# Editing a nanobody against a Fervidobacterium nuclease domain protein

The target was a PD-(D/E)XK nuclease domain-containing protein from Fervidobacterium.

Target sequence: MLIENNGVAYIIELKVDKSAKEALEQIKERRYYEGFTSKKCYLIGVSIDSRLKNIKEWTYEVIEAK

Starting nanobody (both chains are numbered sequentially): QVQLQESGGGLVQSGGSLRLSCAASRNSDIAIVMGWYRQAPGNQRELVASIFITGITNYVDSVKGRFTISRDIAENTVYLQMNSLNPEDTAVYYCKGNWLLGDGEYTYWGKGTQVTVSS

Predicted complex (target, then binder):
């Protein structure tokens, strides 16, 4: 999922009943942020609890604009 | 740095509706999560509803089916549509937002807006 606003990009990966870290690592492995490096990017991994249908945890990493 | 301003509170009869709004003063970054909390006299502040940057929502059981949280990402604004209000919903409602600013996560609270539901 990509959201852009005012020169900032948010790149979000969701995984159901997996860790937020696994989701974040997939963003980096697949380089979903490639092509947006002229902008500050927040890479956000999200873990969804399938039973509660809510966010269990999330984590992030920042890539500064080049 | 971020200031949150609530509006839409007031006095309403039981069964009525109110729509709360909360606008953020800073508009260059998007809040990762925004939400509404409420505090009645003598009680602790409690979560009412939250909405993540993905649009995923969470509600406390007592408001499910009656309240709807939404947000306008471009306007950095969060809303709470409150239907079928009852006196137990009477409280000060606070807007909360979490931002990623630089390498940190920061939490900001609004000043609150009073909601009073008469029987």
């Amino acid at each position: 999922m990509l959201i852009e606003n005012n020169g900032v990009a948010y790149i979000i990966e969701l995984k159901v009943d997996k860790s937020a870290k696994e989701a974040l690592e997939q963003i980096k492995e697949r380089r979903y942020y490639e092509g947006f490096t002229s902008k500050k990017c927040y890479l956000i991994g999200v873990s969804i609890d399938s039973r509660l249908k809510n966010i269990k945890e999330w984590t992030y990493e920042v890539i500064e604009a080049k | 740095q971020v200031q949150l301003q609530e509006s839409g509170g007031g006095l309403v009869q039981s069964g009525g509706s109110l729509r709360l709004s909360c606008a953020a003063s800073r508009n260059s970054d998007i809040a990762i999560v925004m939400g509404w909390y409420r505090q009645a006299p003598g009680n602790q502040r409690e979560l009412v509803a939250s909405i993540f940057i993905t649009g995923i929502t969470n509600y406390v059981d007592s408001v499910k089916g009656r309240f709807t949280i939404s947000r306008d990402i471009a306007e950095n604004t969060v809303y709470l549509q409150m239907n079928s209000l009852n006196p137990e919903d009477t409280a000060v409602y606070y807007c909360k937002g979490n931002w990623l600013l630089g390498d940190g996560e920061y939490t900001y609270w609004g000043k609150g807006t009073q909601v009073t539901v008469s029987s």

All structures and outcomes described here are computed predictions, untested by experiment.

## Trial 1: Leu100→Ile

The binder's Leu100, in CDR3, lay against target Tyr42, Ile44, Trp58 and Tyr60, and its backbone hydrogen-bonded to Tyr42. The Leu100→Ile variant was predicted to keep roughly the affinity of the starting design, which remained the incumbent.

Isoleucine preserved these interactions except with Ile44. Elsewhere, binder Asp29 gained a hydrogen bond to target Tyr42, and binder Asn58 met target Asn54. Either aliphatic isomer apparently suited this aromatic patch.

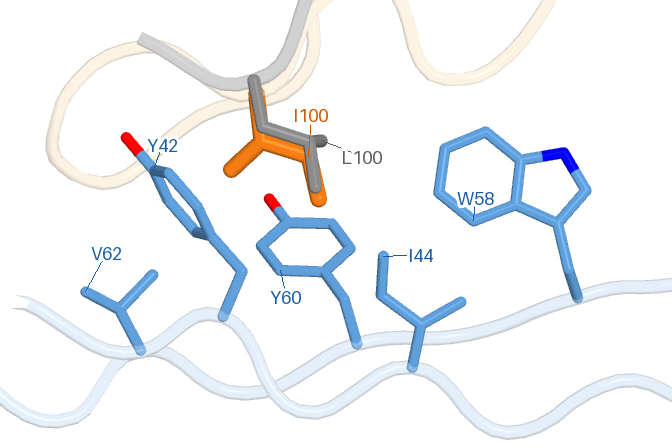
Leu100→Ile beside target Tyr42, Ile44, Trp58 and Tyr60, with the old side chain gray, the new one orange and target residues blue. In every panel, a dashed line is a polar contact in that particular model; some don't hold up in repeat predictions, and the text doesn't count them.

## Trial 2: Gly104→Ile

Gly104, also in the binder's CDR3, only grazed target Tyr60. Compared with the incumbent, Gly104→Ile showed a predicted gain in affinity and was carried forward.

The backbones of binder Ile104 and Gly102 both gained hydrogen bonds to Tyr60, although binder Ile32 lost contact with target Tyr10, and binder Leu100 with target Ile44. Replacing flexible glycine with a β-branched residue may have steadied the loop along the target strand.

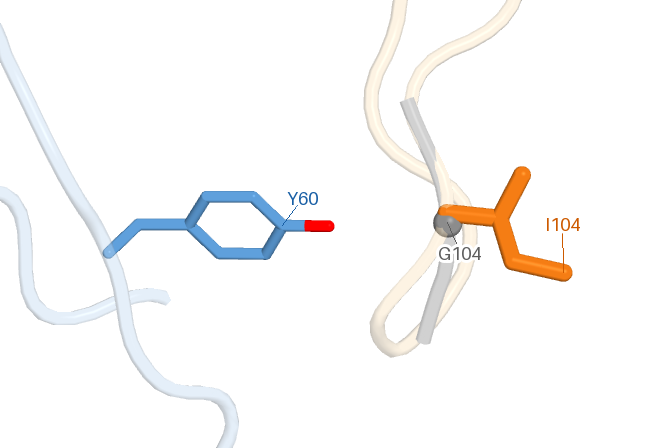
Gly104→Ile beside target Tyr60.

## Trial 3: Glu105→Arg

The binder's CDR3 residue Glu105 rested on target Trp58. Benchmarked against the incumbent, Glu105→Arg ranked about equally for predicted binding and was not retained.

Arginine still touched Trp58, hydrogen-bonded to its backbone and reached target Tyr60, while binder Ile32 regained target Tyr10. Arginine often pairs well with aromatic rings, but here the extra contacts brought no evident benefit.

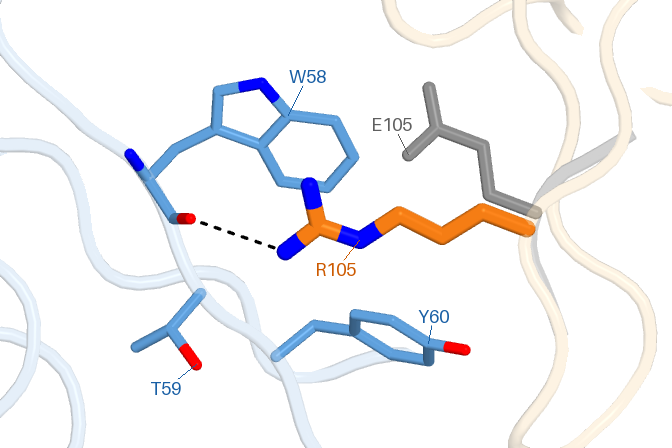
Glu105→Arg beside target Trp58, Thr59 and Tyr60.

## Trial 4: Ser28→Asn/Ile30→Asp/Leu101→Gln

In the binder's CDR1, Ser28 skimmed target Asn5 and Asn6, while Ile30 lay against target Asn5 and Tyr10, with a backbone hydrogen bond to the latter. Binder Leu101, in CDR3, brushed target Lys40 and Tyr42. The variant was predicted to lose much of the incumbent's affinity.

It could not be placed reliably on the target. Burying a charged aspartate against Tyr10 was a plausible cause, but the edits were not separated.

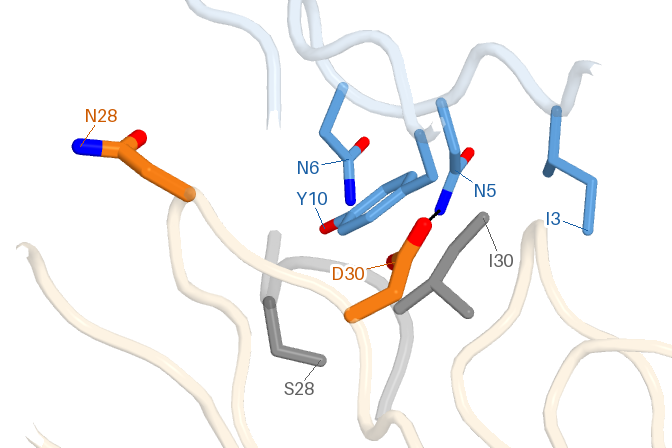
Ile30→Asp and Ser28→Asn near target Ile3, Asn5, Asn6 and Tyr10.

## Trial 5: Asp29→Trp/Leu100→Trp/Gly102→Leu

Binder Asp29, in CDR1, lightly touched target Val8 and Tyr10. In CDR3, Leu100 sat against target Tyr42, Trp58 and Tyr60, and the Gly102 backbone hydrogen-bonded to both tyrosines. Set against the incumbent, this combination showed a large loss in predicted affinity.

No dependable binding geometry emerged. Every edit added bulk, so crowding was possible, though no single position could be blamed.

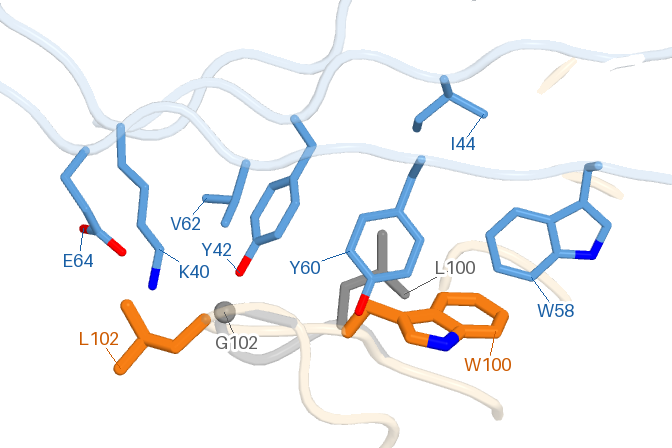
Leu100→Trp and Gly102→Leu laid onto the earlier design's pose, near target Tyr42, Ile44, Trp58 and Tyr60.

## Trial 6: Asp29→Pro

Binder Asp29 made only glancing contact with target Val8 and Tyr10. The Asp29→Pro variant ranked below the incumbent for predicted binding and was set aside.

Proline grazed only Tyr10, and binder Ile32 regained contact with that ring. These small shifts did not explain the loss; proline may have constrained the CDR1 backbone unfavorably.

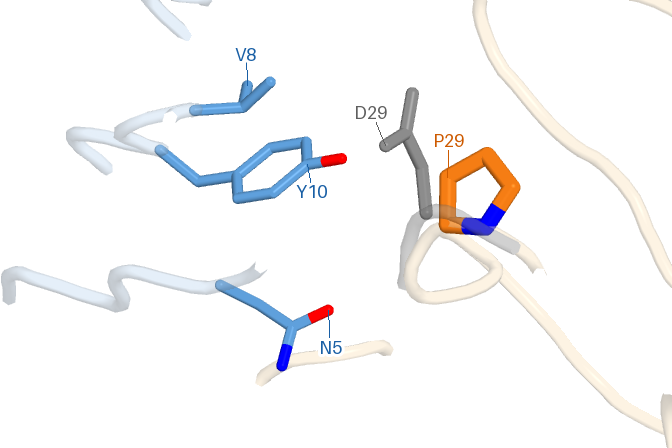
Asp29→Pro beside target Asn5, Val8 and Tyr10.

## Trial 7: Asn98→Leu/Asp103→Glu/Glu105→Arg

In the binder's CDR3, Asn98 had no lasting target contact, the Asp103 backbone hydrogen-bonded to target Tyr60, and Glu105 rested on target Trp58. The variant was predicted to gain affinity and became the incumbent, adding all three edits to Ile104.

Leu98 now lay against Trp58, Glu103 kept the backbone bond, and Arg105 spanned Trp58 and Tyr60. Binder Ile32 also recovered target Tyr10. Because Glu105→Arg alone had been neutral, the gain probably required at least one other edit. Leucine's nonpolar cover for Trp58 was a plausible contributor, but was not isolated.

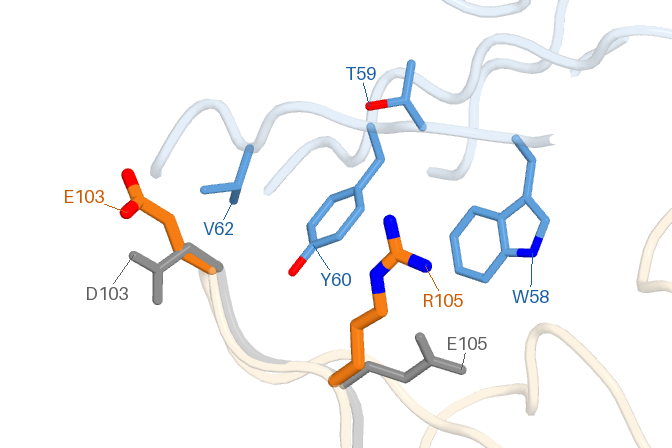
Glu105→Arg and Asp103→Glu beside target Trp58, Thr59, Tyr60 and Val62.

## Trial 8: Phe52→Trp

The binder's Phe52, in CDR2, nestled against target Val46, Ile55 and Trp58. Relative to the incumbent, Phe52→Trp showed a steep drop in predicted affinity.

Tryptophan kept Ile55 and Trp58 but lost Val46, while binder Ile56 and Asn58 picked up target Ile48 and Asn54, respectively. The larger ring may have fitted this hydrophobic site poorly and displaced CDR2.

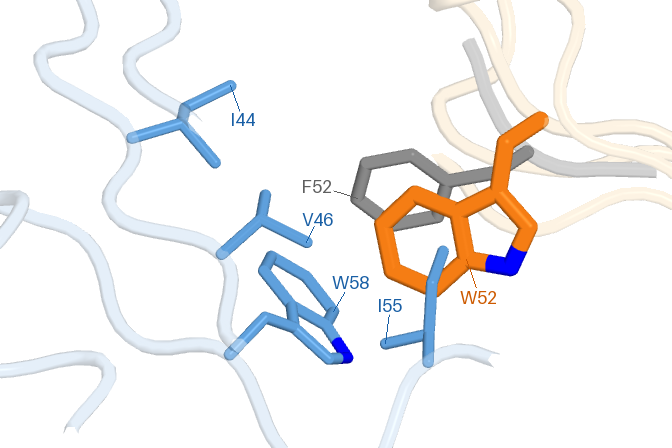
Phe52→Trp beside target Ile44, Val46, Ile55 and Trp58.

## Trial 9: Phe52→His

Histidine was next placed where binder Phe52 met target Val46, Ile55 and Trp58. Phe52→His ranked about level with the incumbent for predicted binding, and phenylalanine stayed.

His52 retained only Ile55. Binder Ile56 gained target Ile48, and binder Thr54 lost target Met1 and Ile12. Losing Val46 was thus unlikely to explain the tryptophan result by itself; a compact aromatic ring may have mattered more than any particular contact.

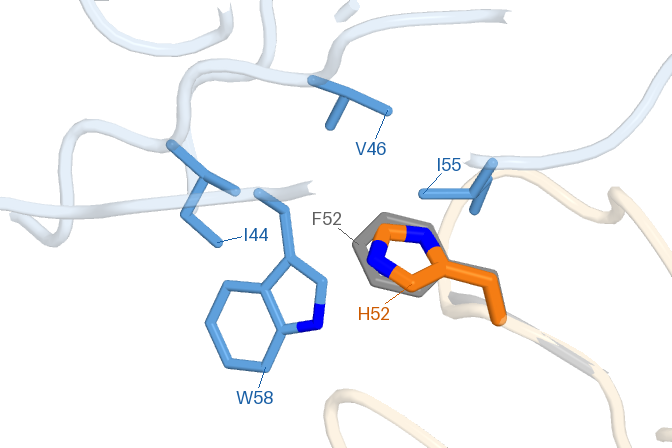
Phe52→His beside target Ile44, Val46, Ile55 and Trp58.

## Trial 10: Phe52→Leu/Gly102→Asn/Arg105→Tyr

These edits replaced binder Phe52, against target Val46, Ile55 and Trp58; binder Gly102, backbone-bonded to target Tyr42 and Tyr60; and binder Arg105, across target Trp58 and Tyr60. The variant was predicted to bind far more weakly than the incumbent.

Its position on the target was uncertain. As in trial 5, Gly102 had acquired a side chain, but accompanying edits again obscured the cause.

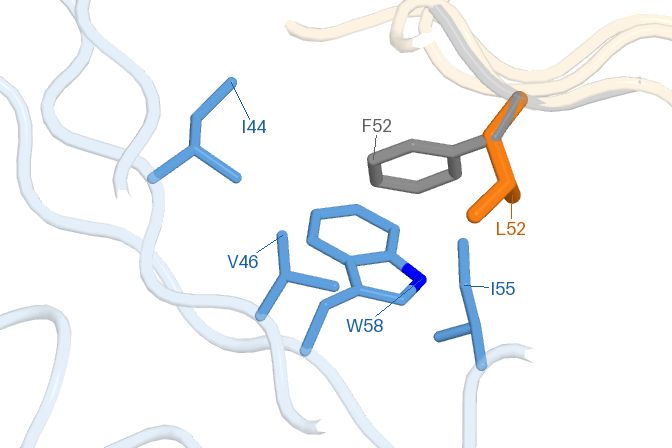
Phe52→Leu laid onto the earlier design's pose, beside target Ile44, Val46, Ile55 and Trp58.

## Trial 11: Ile32→Lys

The binder's Ile32, in CDR1, bridged target Tyr10 and Trp58. Against the incumbent, Ile32→Lys showed a large loss in computed affinity.

No trustworthy complex was obtained. Lysine probably brought a charge that was costly to bury between rings better served by a compact, nonpolar side chain.

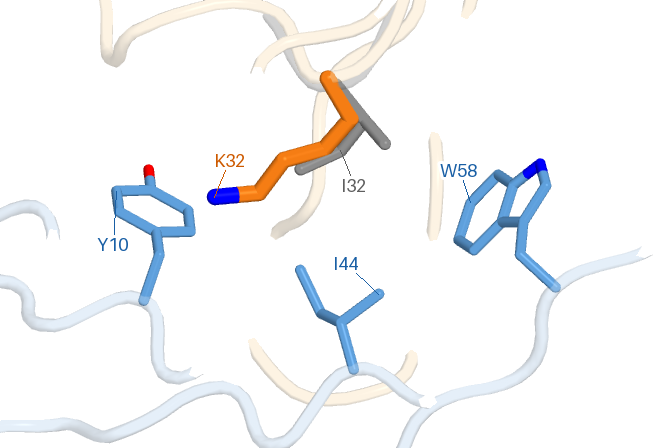
Ile32→Lys laid onto the earlier design's pose, beside target Tyr10, Ile44 and Trp58.

## Trial 12: Ile30→Phe

Binder Ile30 contacted target Asn5 and Tyr10 and hydrogen-bonded to Tyr10 through its backbone. Ile30→Phe ranked far below the incumbent for predicted binding.

The variant lacked a well-defined placement. Hydrophobicity alone seemed insufficient: the ring may have been too bulky to preserve the backbone bond. Together with trial 4, this suggested a need for both suitable shape and nonpolar character.

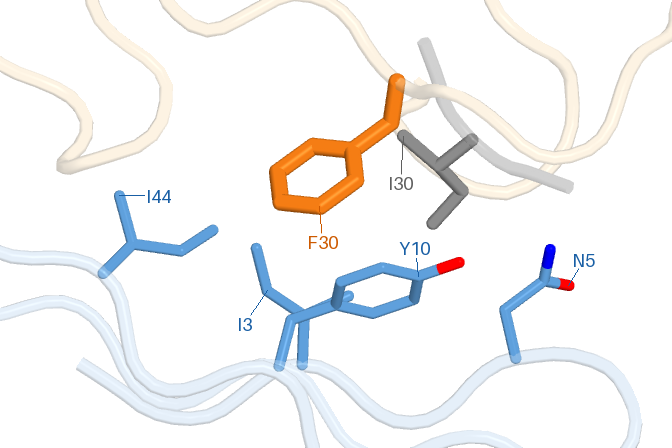
Ile30→Phe beside target Ile3, Asn5, Tyr10 and Ile44.

## Trial 13: Phe52→Ser

This edit removed the binder's ring from among target Val46, Ile55 and Trp58. Phe52→Ser was predicted to forfeit much of the incumbent's affinity.

The model could not settle on a binding arrangement. Since polar histidine had been tolerated, serine more likely suffered from leaving the site unfilled than from polarity alone.

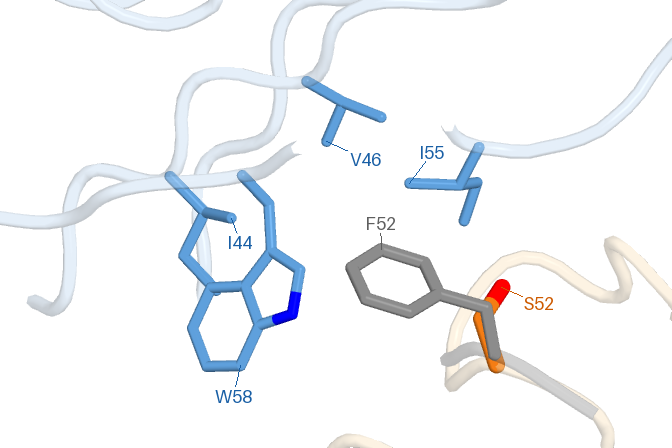
Phe52→Ser laid onto the earlier design's pose, beside target Ile44, Val46, Ile55 and Trp58.

## Trial 14: Phe52→Arg/Asn58→Val/Glu103→Trp

In the binder's CDR2, Phe52 touched target Val46, Ile55 and Trp58, and Asn58 brushed target Asn54. In CDR3, the Glu103 backbone hydrogen-bonded to target Tyr60. Compared with the incumbent, the variant showed a severe loss in predicted affinity.

Its docking was unreliable. A long, charged arginine in the hydrophobic site was a likely liability, although the other edits could have contributed.

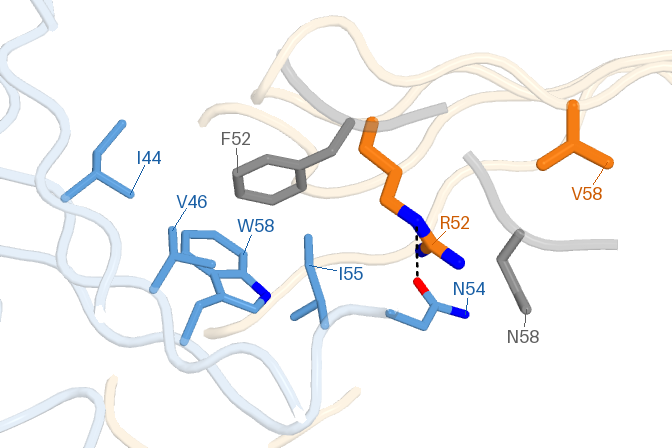
Phe52→Arg and Asn58→Val near target Val46, Asn54, Ile55 and Trp58.

## Trial 15: Leu101→Glu

The binder's Leu101, in CDR3, only skirted target Lys40 and Tyr42. Leu101→Glu ranked about equally with the incumbent for predicted binding and was not adopted.

Glutamate grazed Tyr42 and formed no salt bridge with Lys40. The position was probably exposed enough to accept a charge, which also made Leu101→Gln a less likely culprit in trial 4.

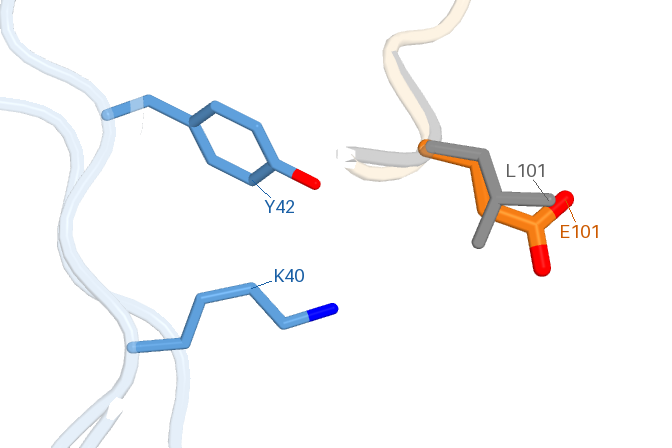
Leu101→Glu beside target Lys40 and Tyr42.

## Trial 16: Thr54→Ser

Binder Thr54, in CDR2, lay against target Met1 and Ile12. Thr54→Ser was predicted to bind much more weakly than the incumbent.

No credible pose was found, although only a methyl group had been removed. Phe52→His had shed the same contacts without evident cost, so their loss was an incomplete explanation; threonine's branching may also have shaped the loop.

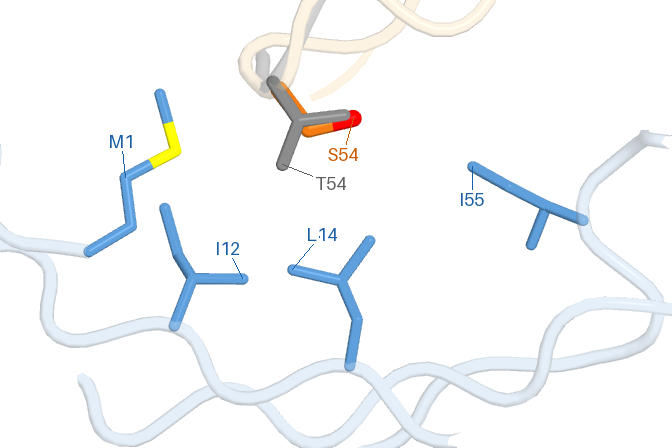
Thr54→Ser laid onto the earlier design's pose, beside target Met1, Ile12, Leu14 and Ile55.

## What the target wants from a binder

The best design, from trial 7, carried Asn98→Leu/Asp103→Glu/Gly104→Ile/Glu105→Arg and ranked far above the start for predicted binding, with a confidently modelled interface.

Final sequence: QVQLQESGGGLVQSGGSLRLSCAASRNSDIAIVMGWYRQAPGNQRELVASIFITGITNYVDSVKGRFTISRDIAENTVYLQMNSLNPEDTAVYYCKGLWLLGEIRYTYWGKGTQVTVSS

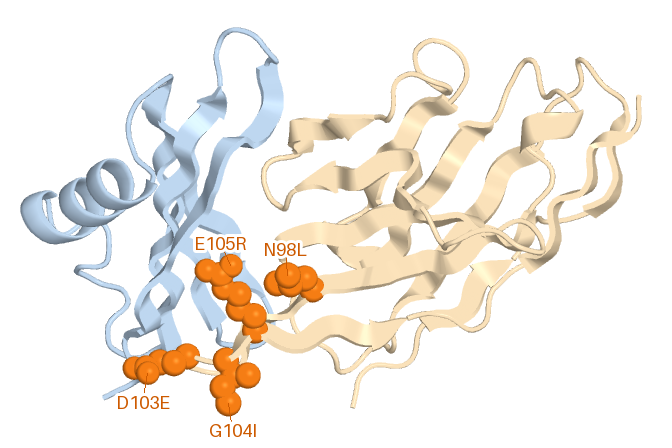
The final complex, with the target pale blue, the binder pale orange and side chains that differ from the start as orange spheres.

The predictions favored close-fitting, largely nonpolar cover for the target's strands. In binder CDR1, they favored isoleucine at 30 and 32, around target Tyr10 and Trp58. In CDR2, position 52 suited a compact aromatic ring, phenylalanine or histidine, near target Ile55, and position 54 suited threonine. Binder Ile53, against target Ile3, Tyr10 and Ile12, and binder Ile56, against target Ile55, were never varied.

In CDR3, the predictions favored leucine or isoleucine at 100, isoleucine over glycine at 104, and Leu98, Glu103 and Arg105 as a set. Backbone hydrogen bonds from binder positions 100 and 102–104 held the loop against target Tyr42 and Tyr60, while position 101 tolerated a charge.

The predictions disfavored proline at binder position 29, phenylalanine at 30, lysine at 32, tryptophan or serine at 52, and serine at 54. Replacing Gly102 also looked risky, though it was tried only in combination.